# Side-chain replacements in a nanobody against a winged helix-turn-helix protein

The target is a winged helix-turn-helix domain-containing protein from Bacillota: MEGKEVNLTVTEYKLLEILAKNKGKVITKDRLLDKVWDSNGNFVDENTLSVNIRRLRKKIEKDSKKPEYIITVFGIGYTFGE

The starting nanobody, numbered sequentially rather than by an antibody scheme, is: QVQLQESGGGLVQAGGSLRLSCAVSGISLSDSTMYWYRQAPGKQRELVAIILAKNIIVYADSAKGRFTISRDNTKNTVYLQMDNLKPEDTAVYYCNATYFPGSYWGQGTQVTVSS

Folding the sequences together gives this model.
Amino acid sequence: MEGKEVNLTVTEYKLLEILAKNKGKVITKDRLLDKVWDSNGNFVDENTLSVNIRRLRKKIEKDSKKPEYIITVFGIGYTFGE
Amino acid sequence: QVQLQESGGGLVQAGGSLRLSCAVSGISLSDSTMYWYRQAPGKQRELVAIILAKNIIVYADSAKGRFTISRDNTKNTVYLQMDNLKPEDTAVYYCNATYFPGSYWGQGTQVTVSS
């Protein structure tokens, strides 16, 4: 079975690393915003996070509308499946 | 108990190749996301490559085109093939597995690339 290489932006890469490293734990939206984006004086909102999550899903999920890796926990944040 | 053991490091001239191995016991690789990290002296540990359970592979920019991560589930072993090595690749290389409920690390293997 051949592996499939995927190219991620810096932001997508950080998101994947954090979520995959914490597999089985729910990481809140606020925690993701703090860890991935520079919070010192910079405004980044949940919209920016959701856009990057959507982009990441399109690159690594077989079907981005039925994700198996990047799973939404509604009202809380995201977790890593699989 | 989960154990990871890296091997295959050593001294190599620039332009050369090395193949690192990470032997895994206590978990099945087919269900795990596997990582290679490296840490050069005085620098933070950096992620080099990821292979997800369904064989989606992501590389750091510094590794693209030169490094290849793979796994052999029958040997429960993850590999990092490193080609066209450069002095800046000199570091201790670590394999890492995330398998609920924990995250597991190997002891590291030294790679030294001379000019």
């Amino acid at each position: 079975m051949e592996g499939k290489e995927v190219n991620l932006t810096v932001t997508e890469y950080k998101l994947l690393e954090i979520l995959a490293k914490n597999k089985g734990k729910v990481i809140t939206k606020d925690r993701l915003l703090d860890k991935v984006w520079d919070s010192n004086g910079n405004f980044v909102d949940e919209n920016t996070l959701s856009v990057n999550i959507r982009r990441l899903r399109k690159k690594i999920e077989k079907d981005s509308k039925k994700p198996e890796y990047i799973i939404t926990v509604f009202g809380i944040g995201y977790t890593f499946g699989e | 108990q989960v154990q990871l053991q890296e091997s295959g490091g050593g001294l190599v001239q620039a332009g050369g190749s090395l193949r690192l191995s990470c032997a895994v016991s206590g978990i099945s690789l087919s269900d795990s996301t596997m990582y290679w990290y490296r840490q050069a002296p005085g620098k933070q540990r950096e992620l080099v490559a990821i292979i997800l359970a369904k064989n989606i592979i992501v590389y750091a920019d510094s590794a693209k085109g030169r490094f290849t991560i793979s796994r052999d589930n029958t040997k429960n072993t993850v590999y990092l093939q490193m080609d066209n090595l450069k002095p800046e690749d000199t570091a201790v290389y670590y394999c890492n597995a995330t398998y609920f409920p924990g995250s597991y690390w190997g002891q590291g293997t030294q790679v030294t690339v001379s000019s």

All structures and binding effects described here are computed, not measured.

Candidate 1. Ala53Val, in CDR2, is favored by the calculation. Alanine only grazes target Tyr69 and Glu82, whereas valine rests against Glu82. Binder Ile56 also reaches target Lys4, while binder Lys54 loses its salt bridge to Glu82. The added packing apparently outweighs that loss, and this design becomes the parent.

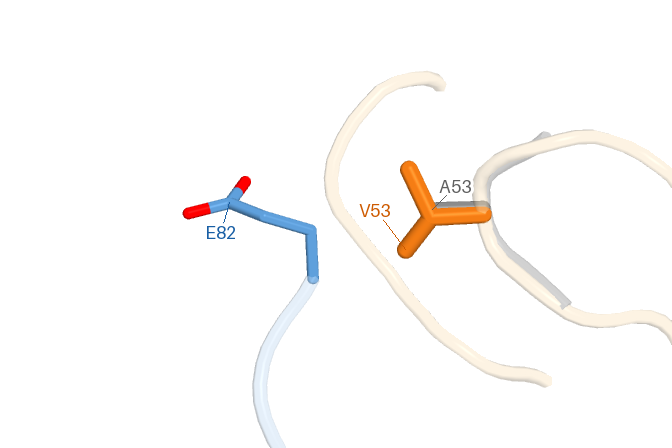
Ala53Val beside target Glu82, with the old side chain gray, the new one orange and target residues blue. Dashes in these pictures mark polar contacts in a single prediction; some don't hold up in repeat predictions, and the text doesn't count them.

Candidate 2. With Asn55Gly, Ile57Val and Val58Thr in CDR2, the modelled interface improves. These residues run alongside the target's N-terminal segment. Gly55 makes a backbone hydrogen bond to target Gly3, where asparagine bonded to Lys4. Val57 keeps the backbone pairing with target Lys4 and Val6 and adds contact with Glu5. Thr58, shaped like valine but bearing a hydroxyl, still lies against target Leu8 and Tyr13 and now hydrogen-bonds to the Val6 backbone. The credit cannot be divided, and all three replacements carry forward.

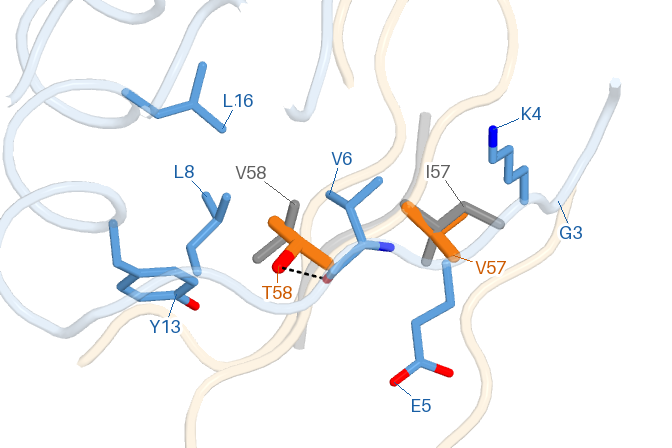
Ile57Val and Val58Thr with target Gly3 to Val6, Leu8 and Tyr13.

Candidate 3. Tyr59Ser in CDR2 and Phe100Tyr in CDR3 together rank far lower than the parent. Serine is too short to cover target Glu5 as the tyrosine ring does. Tyr100 merely brushes target Lys23, where phenylalanine leans on both Lys23 and Gly24. Either loss could matter, and the parent stays.

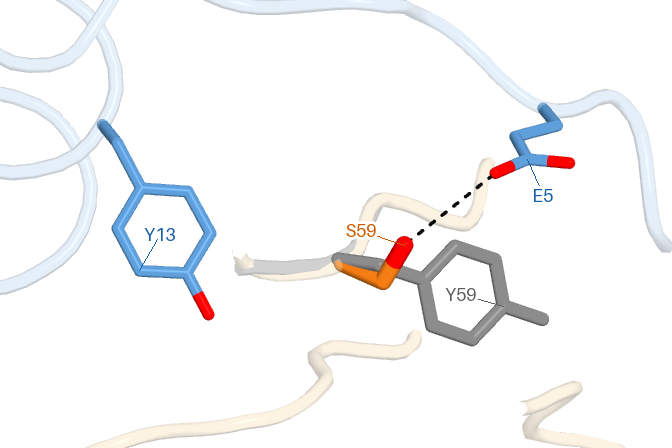
Tyr59Ser near target Glu5 and Tyr13.

Candidate 4. Ile51Thr and Thr58Met, both in CDR2, are strongly disfavored, and the complex cannot be modelled reliably. In the parent, Ile51 hardly meets target Glu2, while Thr58 nestles among target Val6, Leu8 and Tyr13. Methionine lacks the hydroxyl and may be too long, though losing Ile51 could also unsettle the nanobody's own fold. Neither is kept.

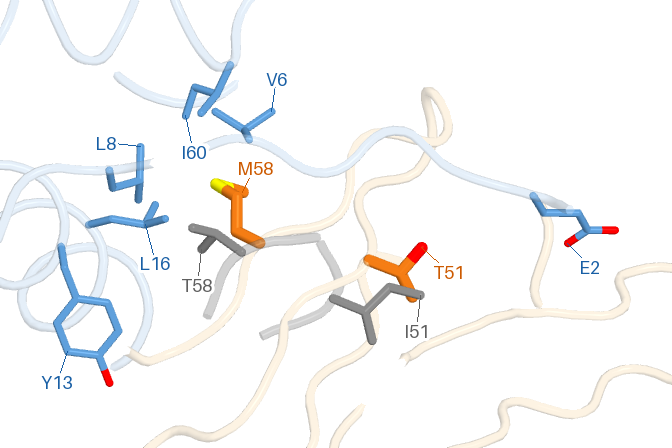
Thr58Met and Ile51Thr with target Glu2, Val6, Leu8 and Tyr13.

Candidate 5. Leu29Val in CDR1 and Pro101Gly in CDR3 outperform the parent in silico. Neither position touches the target consistently, before or after, so direct contacts do not explain the gain. Binder Thr98 gains contact with target Lys21, perhaps because glycine lets CDR3 settle differently. This is the new parent.

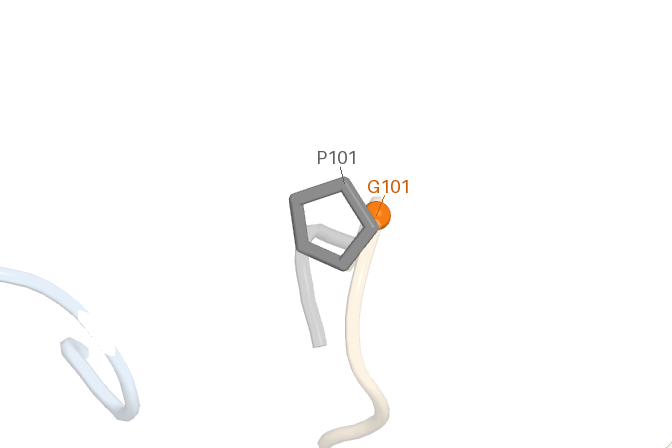
Pro101Gly, with no target residue close enough to draw.

Candidate 6. Thr98Val, in CDR3, is computed to be very unfavorable. Removing the hydroxyl shifts this residue's contact from target Lys21 to Lys23. Binder Tyr35 also leaves Lys21, and framework Tyr37 loses its hydrogen bond and packing with target Glu17. The small change seems to loosen the hold on a whole helix in this parent, which is retained.

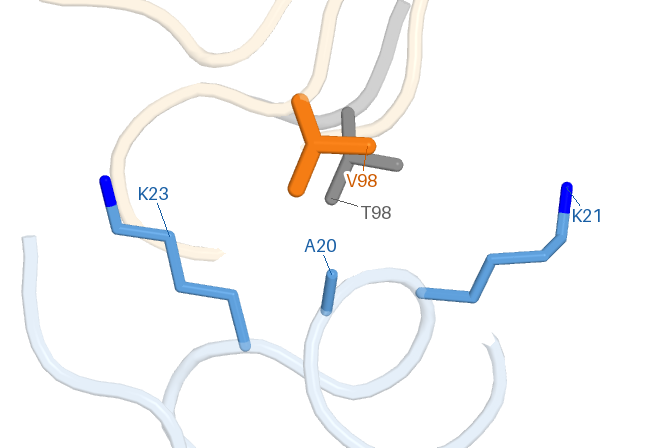
Thr98Val beside target Ala20, Lys21 and Lys23.

Candidate 7. Ile56Leu in CDR2, combined with Thr98Val, ranks far lower. Leucine keeps contact with target Lys4 but trades Val6 for Ile60. Val98 again moves to target Lys23, and binder Tyr35 and Tyr37 suffer the same losses as in candidate 6. Leucine evidently does not make up for them, and the parent is unchanged.

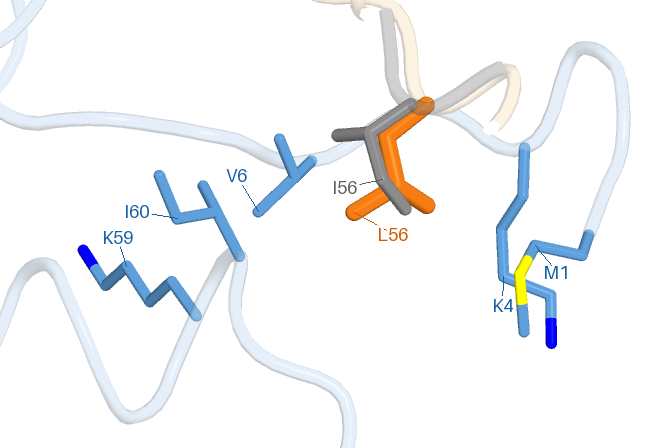
Ile56Leu among target Lys4, Val6 and Ile60.

Candidate 8. Thr33His and Tyr35Phe in CDR1, with Leu52Arg in CDR2, underperform badly in silico and yield no trustworthy placement. In the parent, Thr33 only skims target Phe80, Tyr35 hydrogen-bonds to the target Ala20 backbone, and Leu52 sits against target Ile60 and Tyr69. Phenylalanine cannot make that bond, and arginine brings charge to a hydrophobic patch. Both are plausible causes, and the set is dropped.

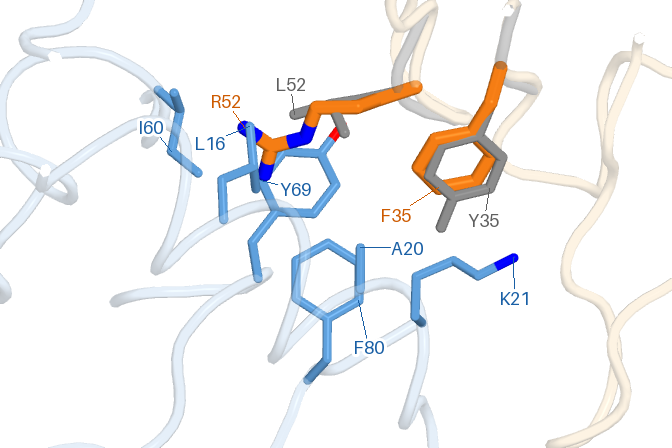
Leu52Arg and Tyr35Phe laid onto the parent's pose, near target Ala20, Lys21, Ile60 and Tyr69.

Candidate 9. The calculation heavily disfavors Leu52Thr, Ile56Leu and Val57Arg in CDR2 with Thr98Ile in CDR3, and settles on no dependable complex. Threonine offers target Ile60 and Tyr69 less hydrophobic surface than leucine, and arginine is bulky for a position paired with the target backbone. No single replacement can be blamed, and none is adopted.

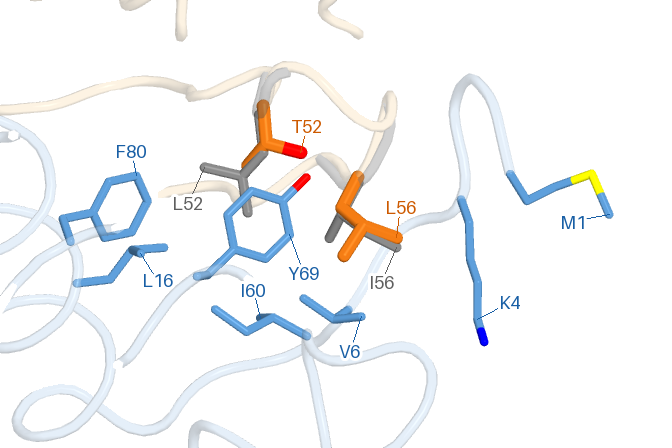
Leu52Thr and Ile56Leu laid onto the parent's pose, near target Val6, Ile60 and Tyr69.

Candidate 10. Leu52Arg, Lys54Ala and Ile56Val in CDR2, plus Ser103Arg in CDR3, rank far below the parent, with the binding geometry left uncertain. Arginine again displaces the hydrophobic Leu52, and alanine cannot keep Lys54's salt bridge to target Glu68. Ser103 hydrogen-bonds to target Lys21, which arginine would probably repel. The parent stands.

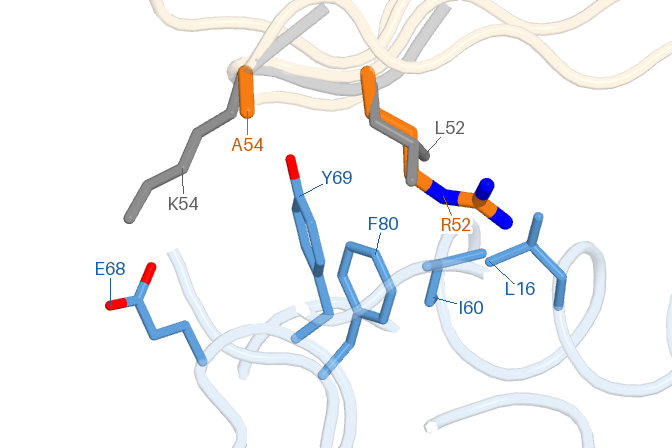
Leu52Arg and Lys54Ala laid onto the parent's pose, near target Ile60, Glu68 and Tyr69.

Candidate 11. With Gly55Lys in CDR2 and Phe100Trp in CDR3, the modelled interface deteriorates sharply. The backbone bond at position 55 moves from target Gly3 to Lys4, and framework Arg71 loses its salt bridge to target Glu2. Tryptophan, like tyrosine earlier, makes only glancing contact with target Lys23. New contacts elsewhere in CDR2 apparently fail to compensate, and both replacements are discarded.

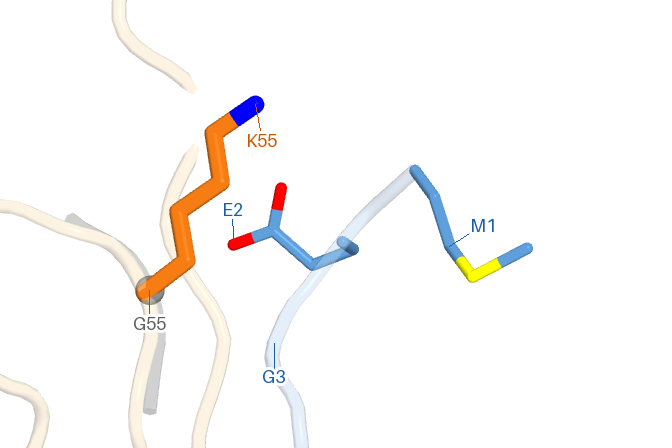
Gly55Lys beside target Met1, Glu2 and Gly3.

Candidate 12. Ser32Asn in CDR1, Ile56Leu in CDR2, and Thr98Val and Ser103Asp in CDR3 are computed to be favorable. Asp103 turns a hydrogen bond with target Lys21 into a salt bridge. Val98 now stays against Lys21, and binder Tyr37 joins it there. Leu56 spans target Lys4, Val6 and Ile60, while Asn32 just grazes target Lys23. This design differs from candidate 7 only at positions 32 and 103, so one or both of those reverse the outcome. The salt bridge is the likelier cause, perhaps by holding CDR3 in place. All four enter the parent.

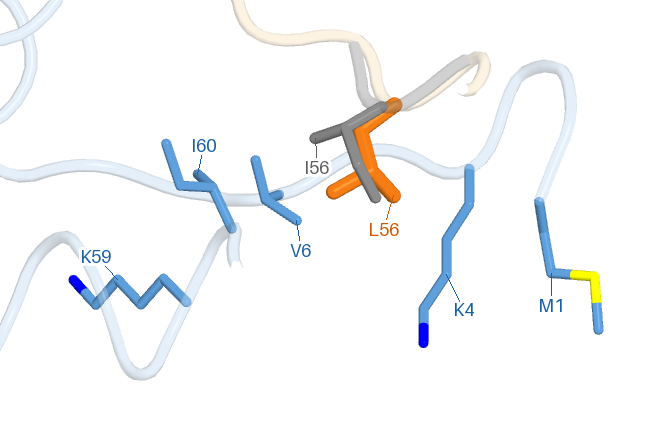
Ile56Leu with target Met1, Lys4, Val6, Lys59 and Ile60.

Candidate 13. Leu52Phe and Val53Thr, in CDR2, are strongly disfavored. Phenylalanine adds contact with target Leu16, and threonine exchanges packing against target Glu82 for hydrogen bonding to Tyr69. However, binder Tyr35 loses its bond to the target Ala20 backbone, and binder Tyr37 its bond to target Glu17. The larger ring may lever the nanobody away from that helix, so local gains can mislead. The parent remains.

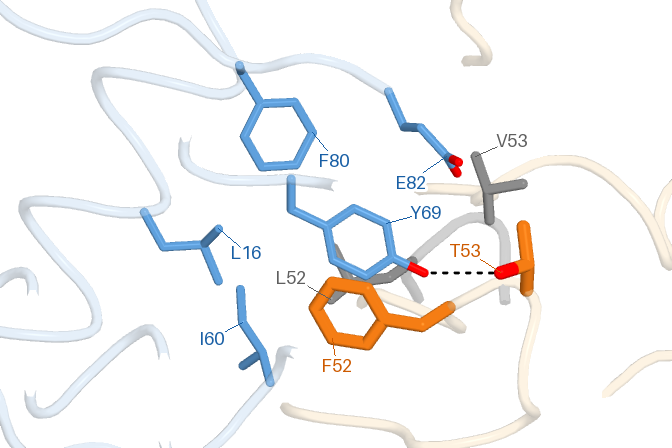
Leu52Phe and Val53Thr among target Leu16, Ile60, Tyr69 and Glu82.

Candidate 14. Leu52Ile, Val53Ile and Tyr59Gln, all in CDR2, rank far lower and give no credible docking arrangement. Isoleucine branches closer to the backbone than leucine and may fit target Ile60 and Tyr69 poorly. The extra bulk near target Glu82, or the loss of the ring over target Glu5, could also contribute. None carries forward.

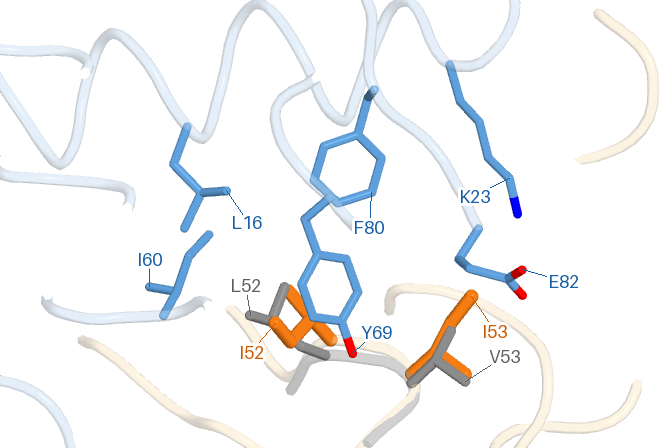
Leu52Ile and Val53Ile laid onto the parent's pose, near target Ile60, Tyr69 and Glu82.

Candidate 15. Leu52Ala, in CDR2, underperforms by a wide margin in silico, leaving the nanobody without a well-defined position. Here the effect belongs to one replacement. A methyl group presumably cannot fill the space against target Ile60 and Tyr69, and the parent keeps its leucine.

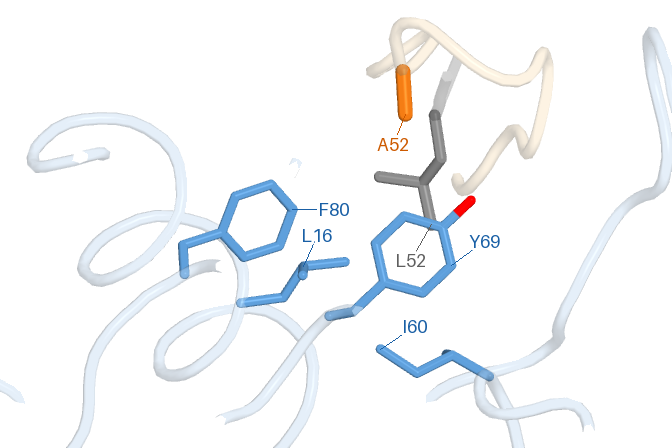
Leu52Ala laid onto the parent's pose, near target Leu16, Ile60, Tyr69 and Phe80.

Candidate 16. Under Tyr35Leu in CDR1, with Val57Gln and Thr58Ser in CDR2, the modelled interface deteriorates greatly. Gln57 preserves the backbone pairing, and Ser58 keeps the hydrogen bond to target Val6 while losing packing against it. Leu35 gives up tyrosine's hold on target Ala20 and Lys21 entirely, and binder Tyr37 slips off Lys21. That loss seems the most likely cause, and the parent is kept.

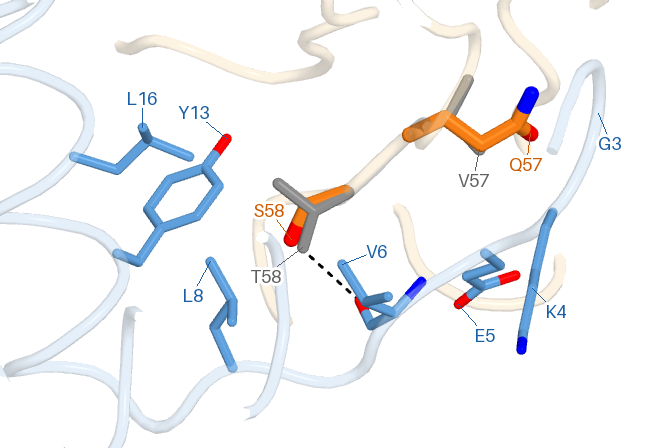
Val57Gln and Thr58Ser along target Gly3 to Val6, Leu8 and Tyr13.

Candidate 12 is the best design overall and ranks far above the start in the calculation: QVQLQESGGGLVQAGGSLRLSCAVSGISVSDNTMYWYRQAPGKQRELVAIILVKGLVTYADSAKGRFTISRDNTKNTVYLQMDNLKPEDTAVYYCNAVYFGGDYWGQGTQVTVSS

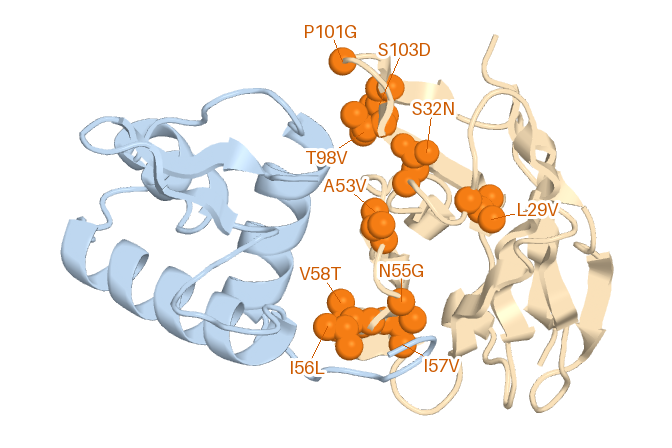
The final complex, with the target pale blue, the binder pale orange and side chains that differ from the start as orange spheres.

The predictions favor a binder that holds three regions of this target together. Along the target's N-terminal segment, they favor backbone pairing through Gly55 and Val57, a hydrophobic Leu56, the small hydroxyl-bearing Thr58 and a tyrosine at 59 over target Glu5. At target Ile60 and Tyr69, they favor leucine at 52, with Val53 against target Glu82 and a positive Lys54 facing target Glu68. On the target helix from Tyr13 to Lys21, they favor hydrophobic Leu47 and Ile50, hydrogen-bonding tyrosines at 35 and 37, and an acidic Asp103 opposite Lys21.

They argue against shrinking Leu52, and every other replacement there also ranks far lower, though always alongside other changes. Designs that remove the Tyr35 hydroxyl or enlarge Phe100 fare poorly too, with the same caveat. Val98 is favored only in the company of Asn32 and Asp103. Above all, the predictions disfavor new local contacts that cost the hold on target Glu17, Ala20 and Lys21.